Shaping a minibinder against a pyrroline-5-carboxylate reductase domain

Our target is a eukaryotic protein containing a pyrroline-5-carboxylate reductase catalytic N-terminal domain. The site is a strand with its neighboring loops and helices, and we approach it with a 65-residue minibinder.

Target sequence: MSVADAIKNTDVIIVAVPSVHDDAGIKTVADSLLGPNAAGKVIIDTTNPLNSYPNLEVRWREGTSAGEVLAAALPNSVVYKAFNTVGVEHMSHPDGSLITGQQLSMLFCGGPERLEEVEEVISAVGFDPAYVGPIRYARNLEAMAELWLHLGVPGAGTAHKWGRNFHFQALRKPPQ

Starting binder: MNRLEIVLYQVVEGFIILYARPPRGRRREPIVMPADPRSVAYALGLGLIPPELREELERAARRLR

Structure prediction before any mutation:
């Protein structure tokens, strides 16, 4: 059995690959993990391309990002980036005392094709989907993940430490 | 609600493919990871996968050594 056979009857694939640090690594994920069977599917990139503790810094600095490199490597897929700016505590057991009457936000980018399918996945996980734009914004979400780690992880970077019990929430009025 | 209900998994060509139950009868939405202990730990750290699967997934990853 191949990966192709295993995923042929799926519409949306969540890619859970540990930190990938360069374009070659991303292309290897695209080629060996998904190959031609990514065609026609939605791919959700969950990665944060961080260097080692204690720096934990995003490595893509030339006007691109891991998410953008992955999307370029999968031209026949619809690529999104999601699930990368929330600590595991809130992914598993959100602290409902942080905000009354709202689900915690999940900022995500990509597409914009098949946006509703990705929103349904994010909602099913238990978050309020907060679309920020096409895959160009992966660089911003990856930078937010770095900020999250520097605020939350002792010894990481030089940010003021908040501890791990916080969340980046998008407060917005619905369009009229 | 902050976890996908995993209904089965397969080990295929050095990857673990987890199949989640979709909320509205949609096709399964797989989570795909390399079949090694570091990748299993990463995927569990996302918080999308029931933690009780850790030992089973780690065992599956070791078989490909």
């Amino acid at each position: 059995m191949s990966v192709a056979d295993a995923i042929k009857n799926t519409d949306v694939i969540i890619v859970a690959v540990p930190s990938v640090h360069d374009d070659a690594g991303i292309k290897t994920v695209a080629d060996s993990l998904l190959g031609p069977n990514a065609a026609g599917k939605v791919i959700i990139d969950t990665t944060n391309p961080l260097n080692s503790y204690p720096n934990l810094e995003v490595r893509w600095r030339e006007g691109t990002s891991a998410g953008e490199v992955l999307a370029a490597a999968l031209p026949n897929s619809v690529v999104y980036k999601a699930f990368n700016t929330v600590g595991v505590e809130h992914m598993s057991h959100p602290d409902g005392s942080l905000i009354t009457g709202q689900q915690l936000s999940m900022l995500f980018c990509g597409g914009p094709e098949r946006l509703e399918e990705v929103e349904e996945v994010i909602s099913a996980v238990g978050f309020d989907p907060a679309y920020v734009g096409p895959i160009r914004y992966a660089r911003n979400l990856e930078a937010m993940a770095e900020l999250w780690l520097h605020l939350g992880v002792p010894g990481a970077g030089t940010a003021h430490k908040w501890g791990r019990n916080f969340h980046f929430q998008a407060l917005r009025k619905p369009p009229q | 609600m902050n976890r996908l209900e995993i209904v089965l998994y397969q080990v295929v060509e050095g990857f673990i493919i987890l199949y989640a139950r979709p909320p509205r009868g949609r096709r399964r939405e797989p989570i795909v990871m390399p079949a090694d202990p570091r990748s299993v730990a990463y995927a569990l750290g996302l918080g999308l996968i029931p933690p009780e699967l850790r030992e089973e997934l780690e065992r599956a990853a070791r078989r490909l050594r």

The structures and binding effects are all computed estimates that only experiments could confirm. Each variant is built on, and compared with, the best design so far, which we call the reference.

Introduced into the starting binder, Y9F, E29N and P51E produce a large predicted gain in binding. Positions 9 and 51 make no steady target contact before or after, and N29, in the binder's third strand, rests against target V121 as the glutamate did. These contacts don't explain the gain. All three replacements enter the reference.

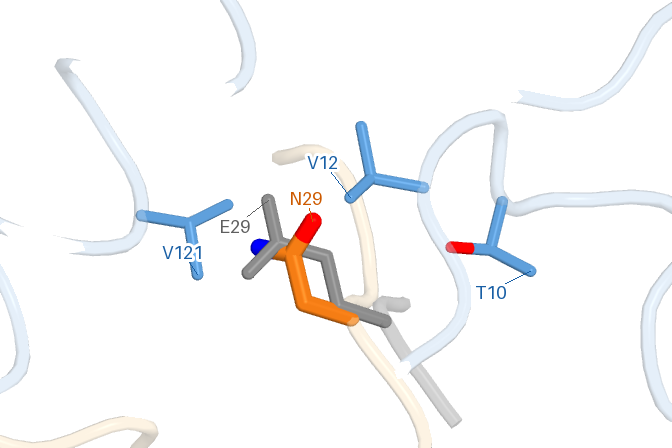
E29N near target T10, V12 and V121, with the old side chain gray, the new one orange and target residues blue. Throughout, dashed lines are the polar contacts of just the one model drawn; the discussion ignores those that don't recur across predictions.

Following P30I and V32I, also in the third strand, the binder is predicted to bind more tightly. I30 keeps proline's contacts, reaches target I7 and adds a backbone hydrogen bond to target V12, plausibly because it has the amide hydrogen that proline lacks. The larger I32 adds target V15 to its packing partners, I13 and L33. Both are carried forward.

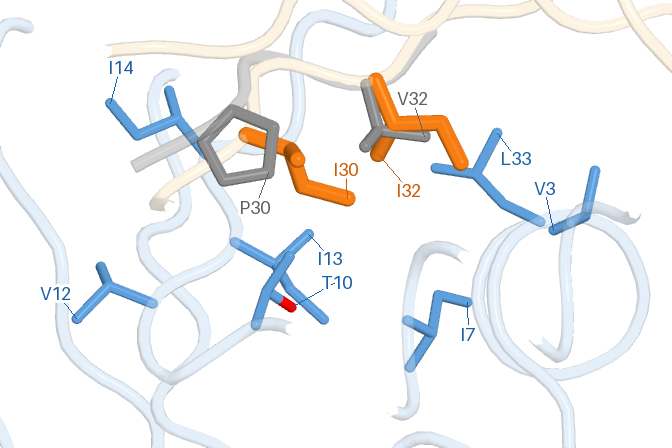
P30I and V32I with target V3, I7, T10, V12, I13, I14 and L33.

The complex bearing R26Y and M33E is predicted to be looser than the reference complex. In a binder loop, R26 forms a salt bridge with target E120, whereas tyrosine only grazes target D11. M33 packs against target A16, which glutamate hardly reaches. The pose shifts too, and either replacement could be responsible. We keep the reference.

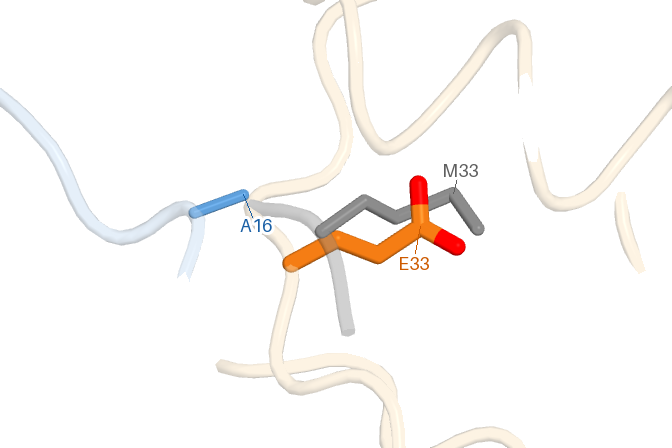
M33E beside target A16, with the old binder laid onto the new pose.

Put simply, I32V with L46R makes the modelled binder stick less tightly. The smaller valine loses target V15. In the binder's first helix, arginine trades leucine's packing on target T46 for hydrogen bonds to the backbone of target F83 and V86. Those bonds may not repay the lost packing, and the pair is dropped.

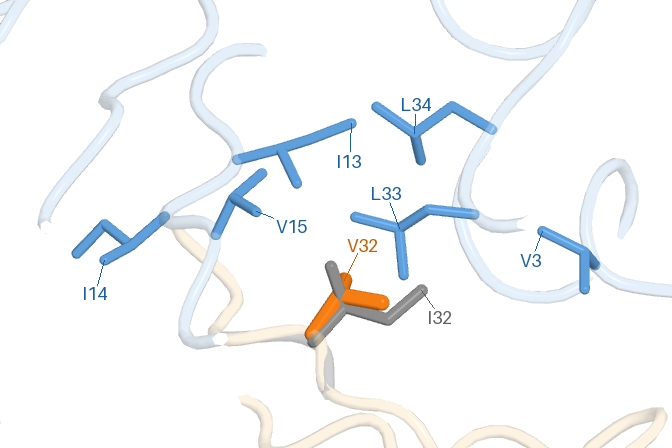
I32V among target V3, I13, I14, V15, L33 and L34.

Introduced into the same helix, S39Y produces a predicted loss in binding. Both side chains touch target P18, but contacts rearrange elsewhere: binder I32 loses target V15, and binder E13 loses its hydrogen bond to target V3. The ring may be too bulky here, so serine stays.

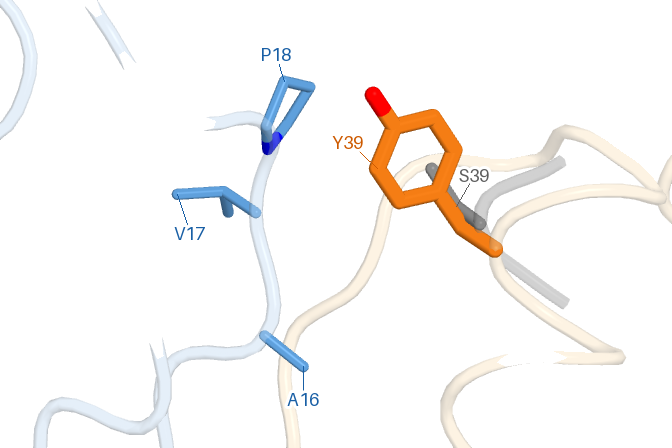
S39Y near target A16, V17 and P18, with the old binder laid onto the new pose.

Following P22V, the binder is expected to bind more tightly. This loop proline has no steady target contact, while valine packs against target E120 and A124. Nearby, binder R27 exchanges a salt bridge with target D11 for one with target E116. The loop seems to settle better against this acidic helix, and V22 joins the reference.

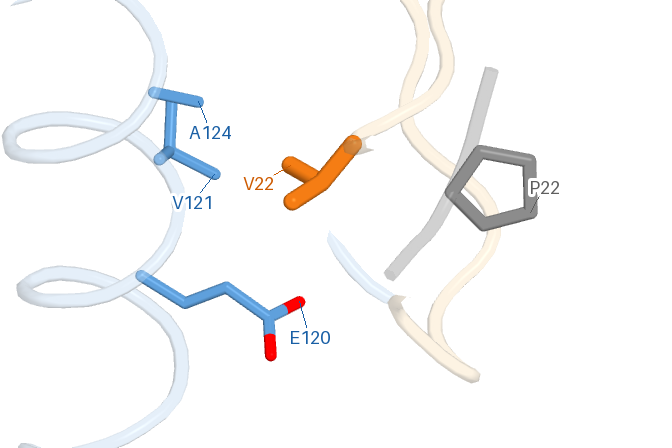
P22V with target E120, V121 and A124.

The complex bearing R28Y and Y42R is predicted to be much looser. R28 pairs its backbone with target D11 and V12, while Y28 instead makes a backbone hydrogen bond to target T10. Binder Y42 lies against target A16, V17 and P18 and hydrogen bonds to target T46, but R42 holds no steady contact. With both strand and helix disturbed, we discard the pair.

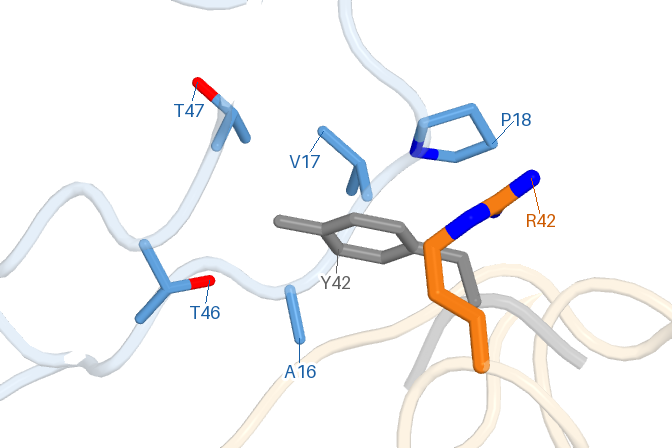
Y42R with target A16, V17, P18, T46 and T47.

Put simply, F15H, I31L and I32P make the binder stick far less tightly in the prediction. F15, in the second strand, packs on target V3 and L33, whereas the more polar histidine touches target P18. L31 keeps isoleucine's contact with target I14. P32 loses the backbone hydrogen bonds to target I14 and A16, as suits a residue poor at strand pairing, though it may not be the only cause. None is kept.

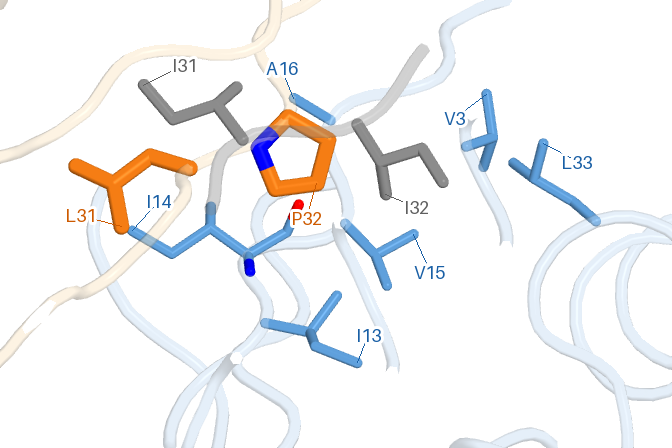
I31L and I32P with target V3, I13, I14, V15, A16 and L33.

Introduced into the reference, V11T produces essentially no change in predicted binding. Neither residue at this first-strand position contacts the target steadily, which may be why a polar side chain of similar shape is tolerated. Valine remains.

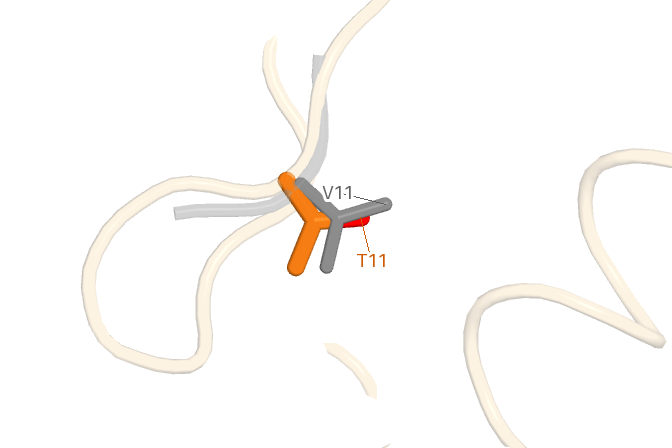
V11T, with no target residue close enough to be drawn.

Following N2S and Y42R, the binder is predicted to bind less tightly. Position 2 only brushes the target around A124 with either side chain. This time R42 keeps the hydrogen bonds to target T46, yet it loses the ring's packing on target A16, V17 and P18. Binder R27 also loses its salt bridges to target E116 and E120. The reference stands.

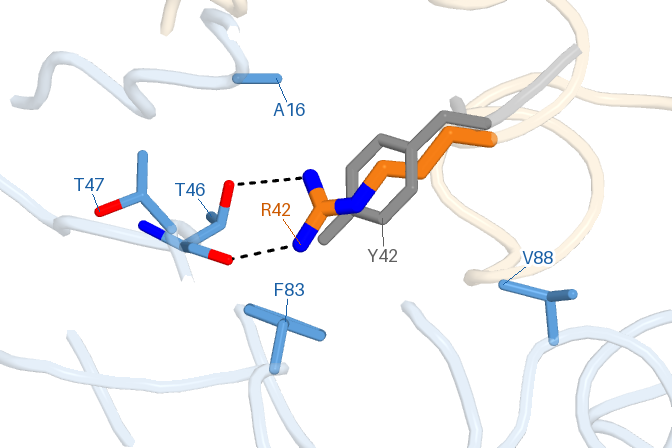
Y42R near target A16, T46, T47, F83 and V88, with the old binder laid onto the new pose.

The complex bearing R28W, M33I and R38M is computed to be much looser. W28 keeps arginine's backbone pairing with target D11 but loses it with target V12. I33 scarcely reaches target A16, where methionine packs, and position 38 hardly touches target P18 either way. Weaker contact along the strand is a possible cause, and all three are set aside.

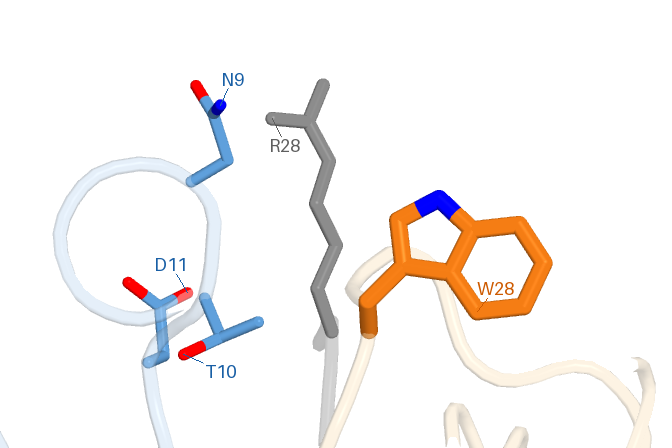
R28W beside target N9, T10 and D11.

Put simply, V12P makes the modelled binder stick less tightly. Proline keeps valine's contact with target S2 and adds target V3, but binder R27 loses its salt bridges to target E116 and E120. Proline may strain the first strand, with effects felt farther away. We keep valine.

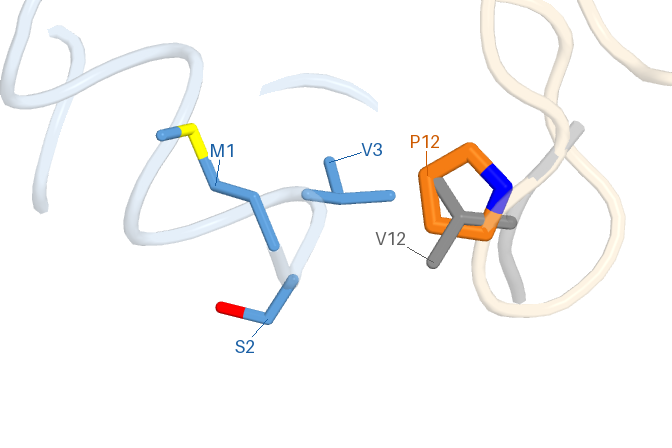
V12P with target M1, S2 and V3.

Introduced into the reference, S39N produces a predicted loss in binding. Asparagine touches target P18 as serine does, but binder Y42, a helical turn away, loses a hydrogen bond to target T46. Since tyrosine at 39 also does worse, this spot seems to prefer a small side chain, and serine is retained.

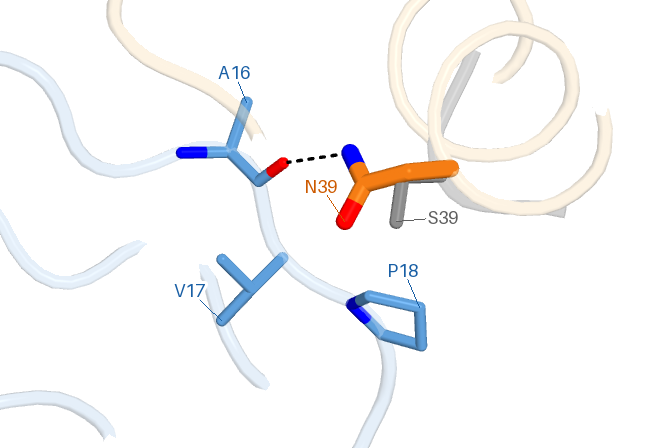
S39N near target A16, V17 and P18.

Following V12P and Y42R together, the binder is expected to bind far less tightly. The pose shifts, P12 loses steady contact with the target, and R42 leaves the tyrosine's site for target S92. The loss exceeds that of V12P alone, suggesting that Y42R adds a cost of its own. Neither is adopted.

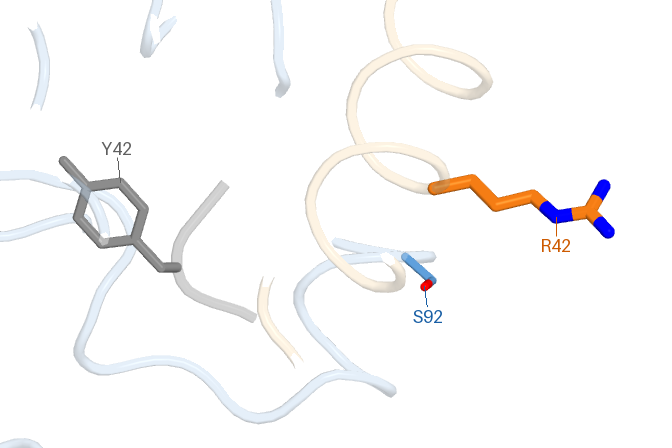
Y42R with target S92, with the old binder laid onto the new pose.

The complex bearing F9Y and I30P, both returns to starting residues, is predicted to be much looser. Position 9 still has no steady target contact. P30 packs on target T10 and I13 like isoleucine, but loses the backbone hydrogen bond to target V12. That fits a role for strand pairing, although an indirect effect of position 9 cannot be excluded. F9 and I30 stay.

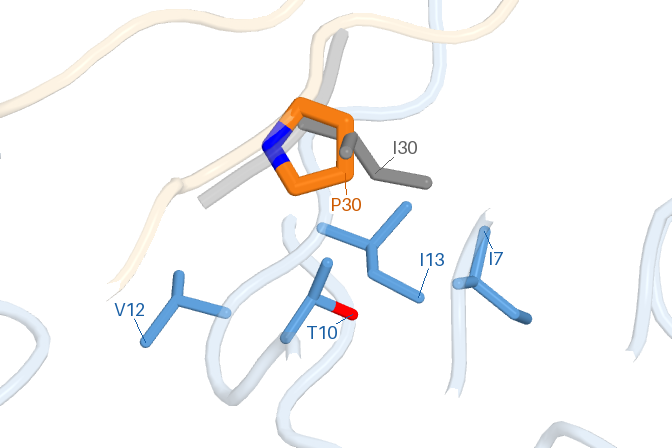
I30P with target I7, T10, V12 and I13.

Put simply, N2S alone leaves the binder sticking about as before in the prediction. Asparagine skims target S123, A124 and G126, and serine skims only A124, so little seems to be at stake. This points to Y42R as the source of the loss when those two are combined. The reference is unchanged.

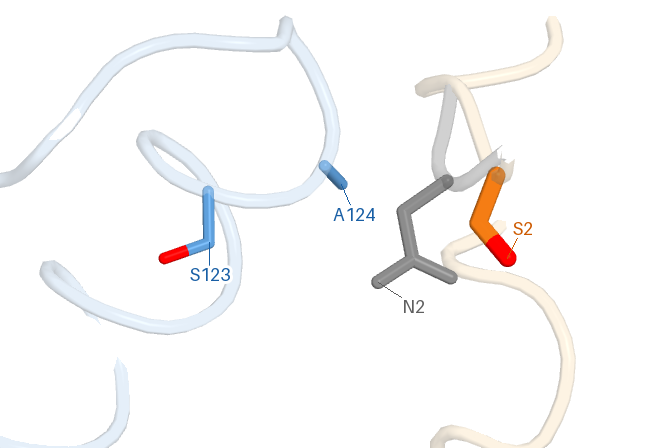
N2S beside target S123 and A124.

The best design overall carries Y9F, P22V, E29N, P30I, V32I and P51E. It is predicted to bind far better than the starting binder, with a confidently modelled interface.

Final binder: MNRLEIVLFQVVEGFIILYARVPRGRRRNIIIMPADPRSVAYALGLGLIPEELREELERAARRLR

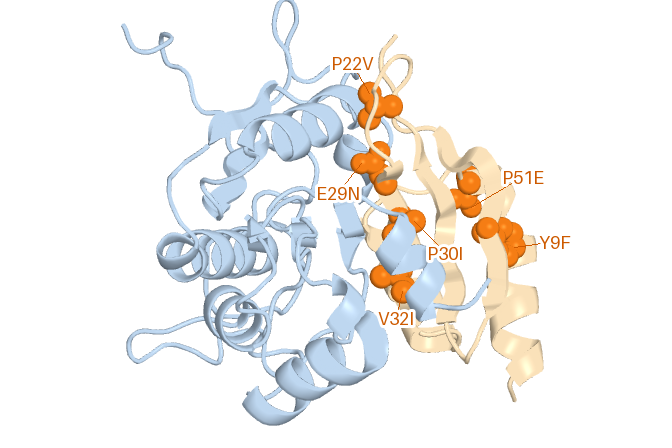
The whole final complex, with the target pale blue, the binder pale orange and side chains that differ from the start as orange spheres.

What, then, does this target want? The predictions favor a binder strand whose positions 28, 30 and 32 pair with the target backbone from D11 to A16. Isoleucines at 30 and 32 supply hydrophobic packing, flanked by the binder's F15 against target V3 and L33 and its M33 against target A16. In the binder's helix, they favor tyrosine at 42, which both packs and hydrogen bonds, a small serine at 39 and leucine at 46. Facing the target's acidic helix, they favor valine at 22, with binder R27 supplying salt bridges.

The predictions disfavor proline at binder position 12, larger side chains at 39 and arginine at 42. Proline at 30 or 32 and aromatic residues at 28 also look best avoided, though these appear only in combinations. Positions 2 and 11 tolerate the conservative replacements tried.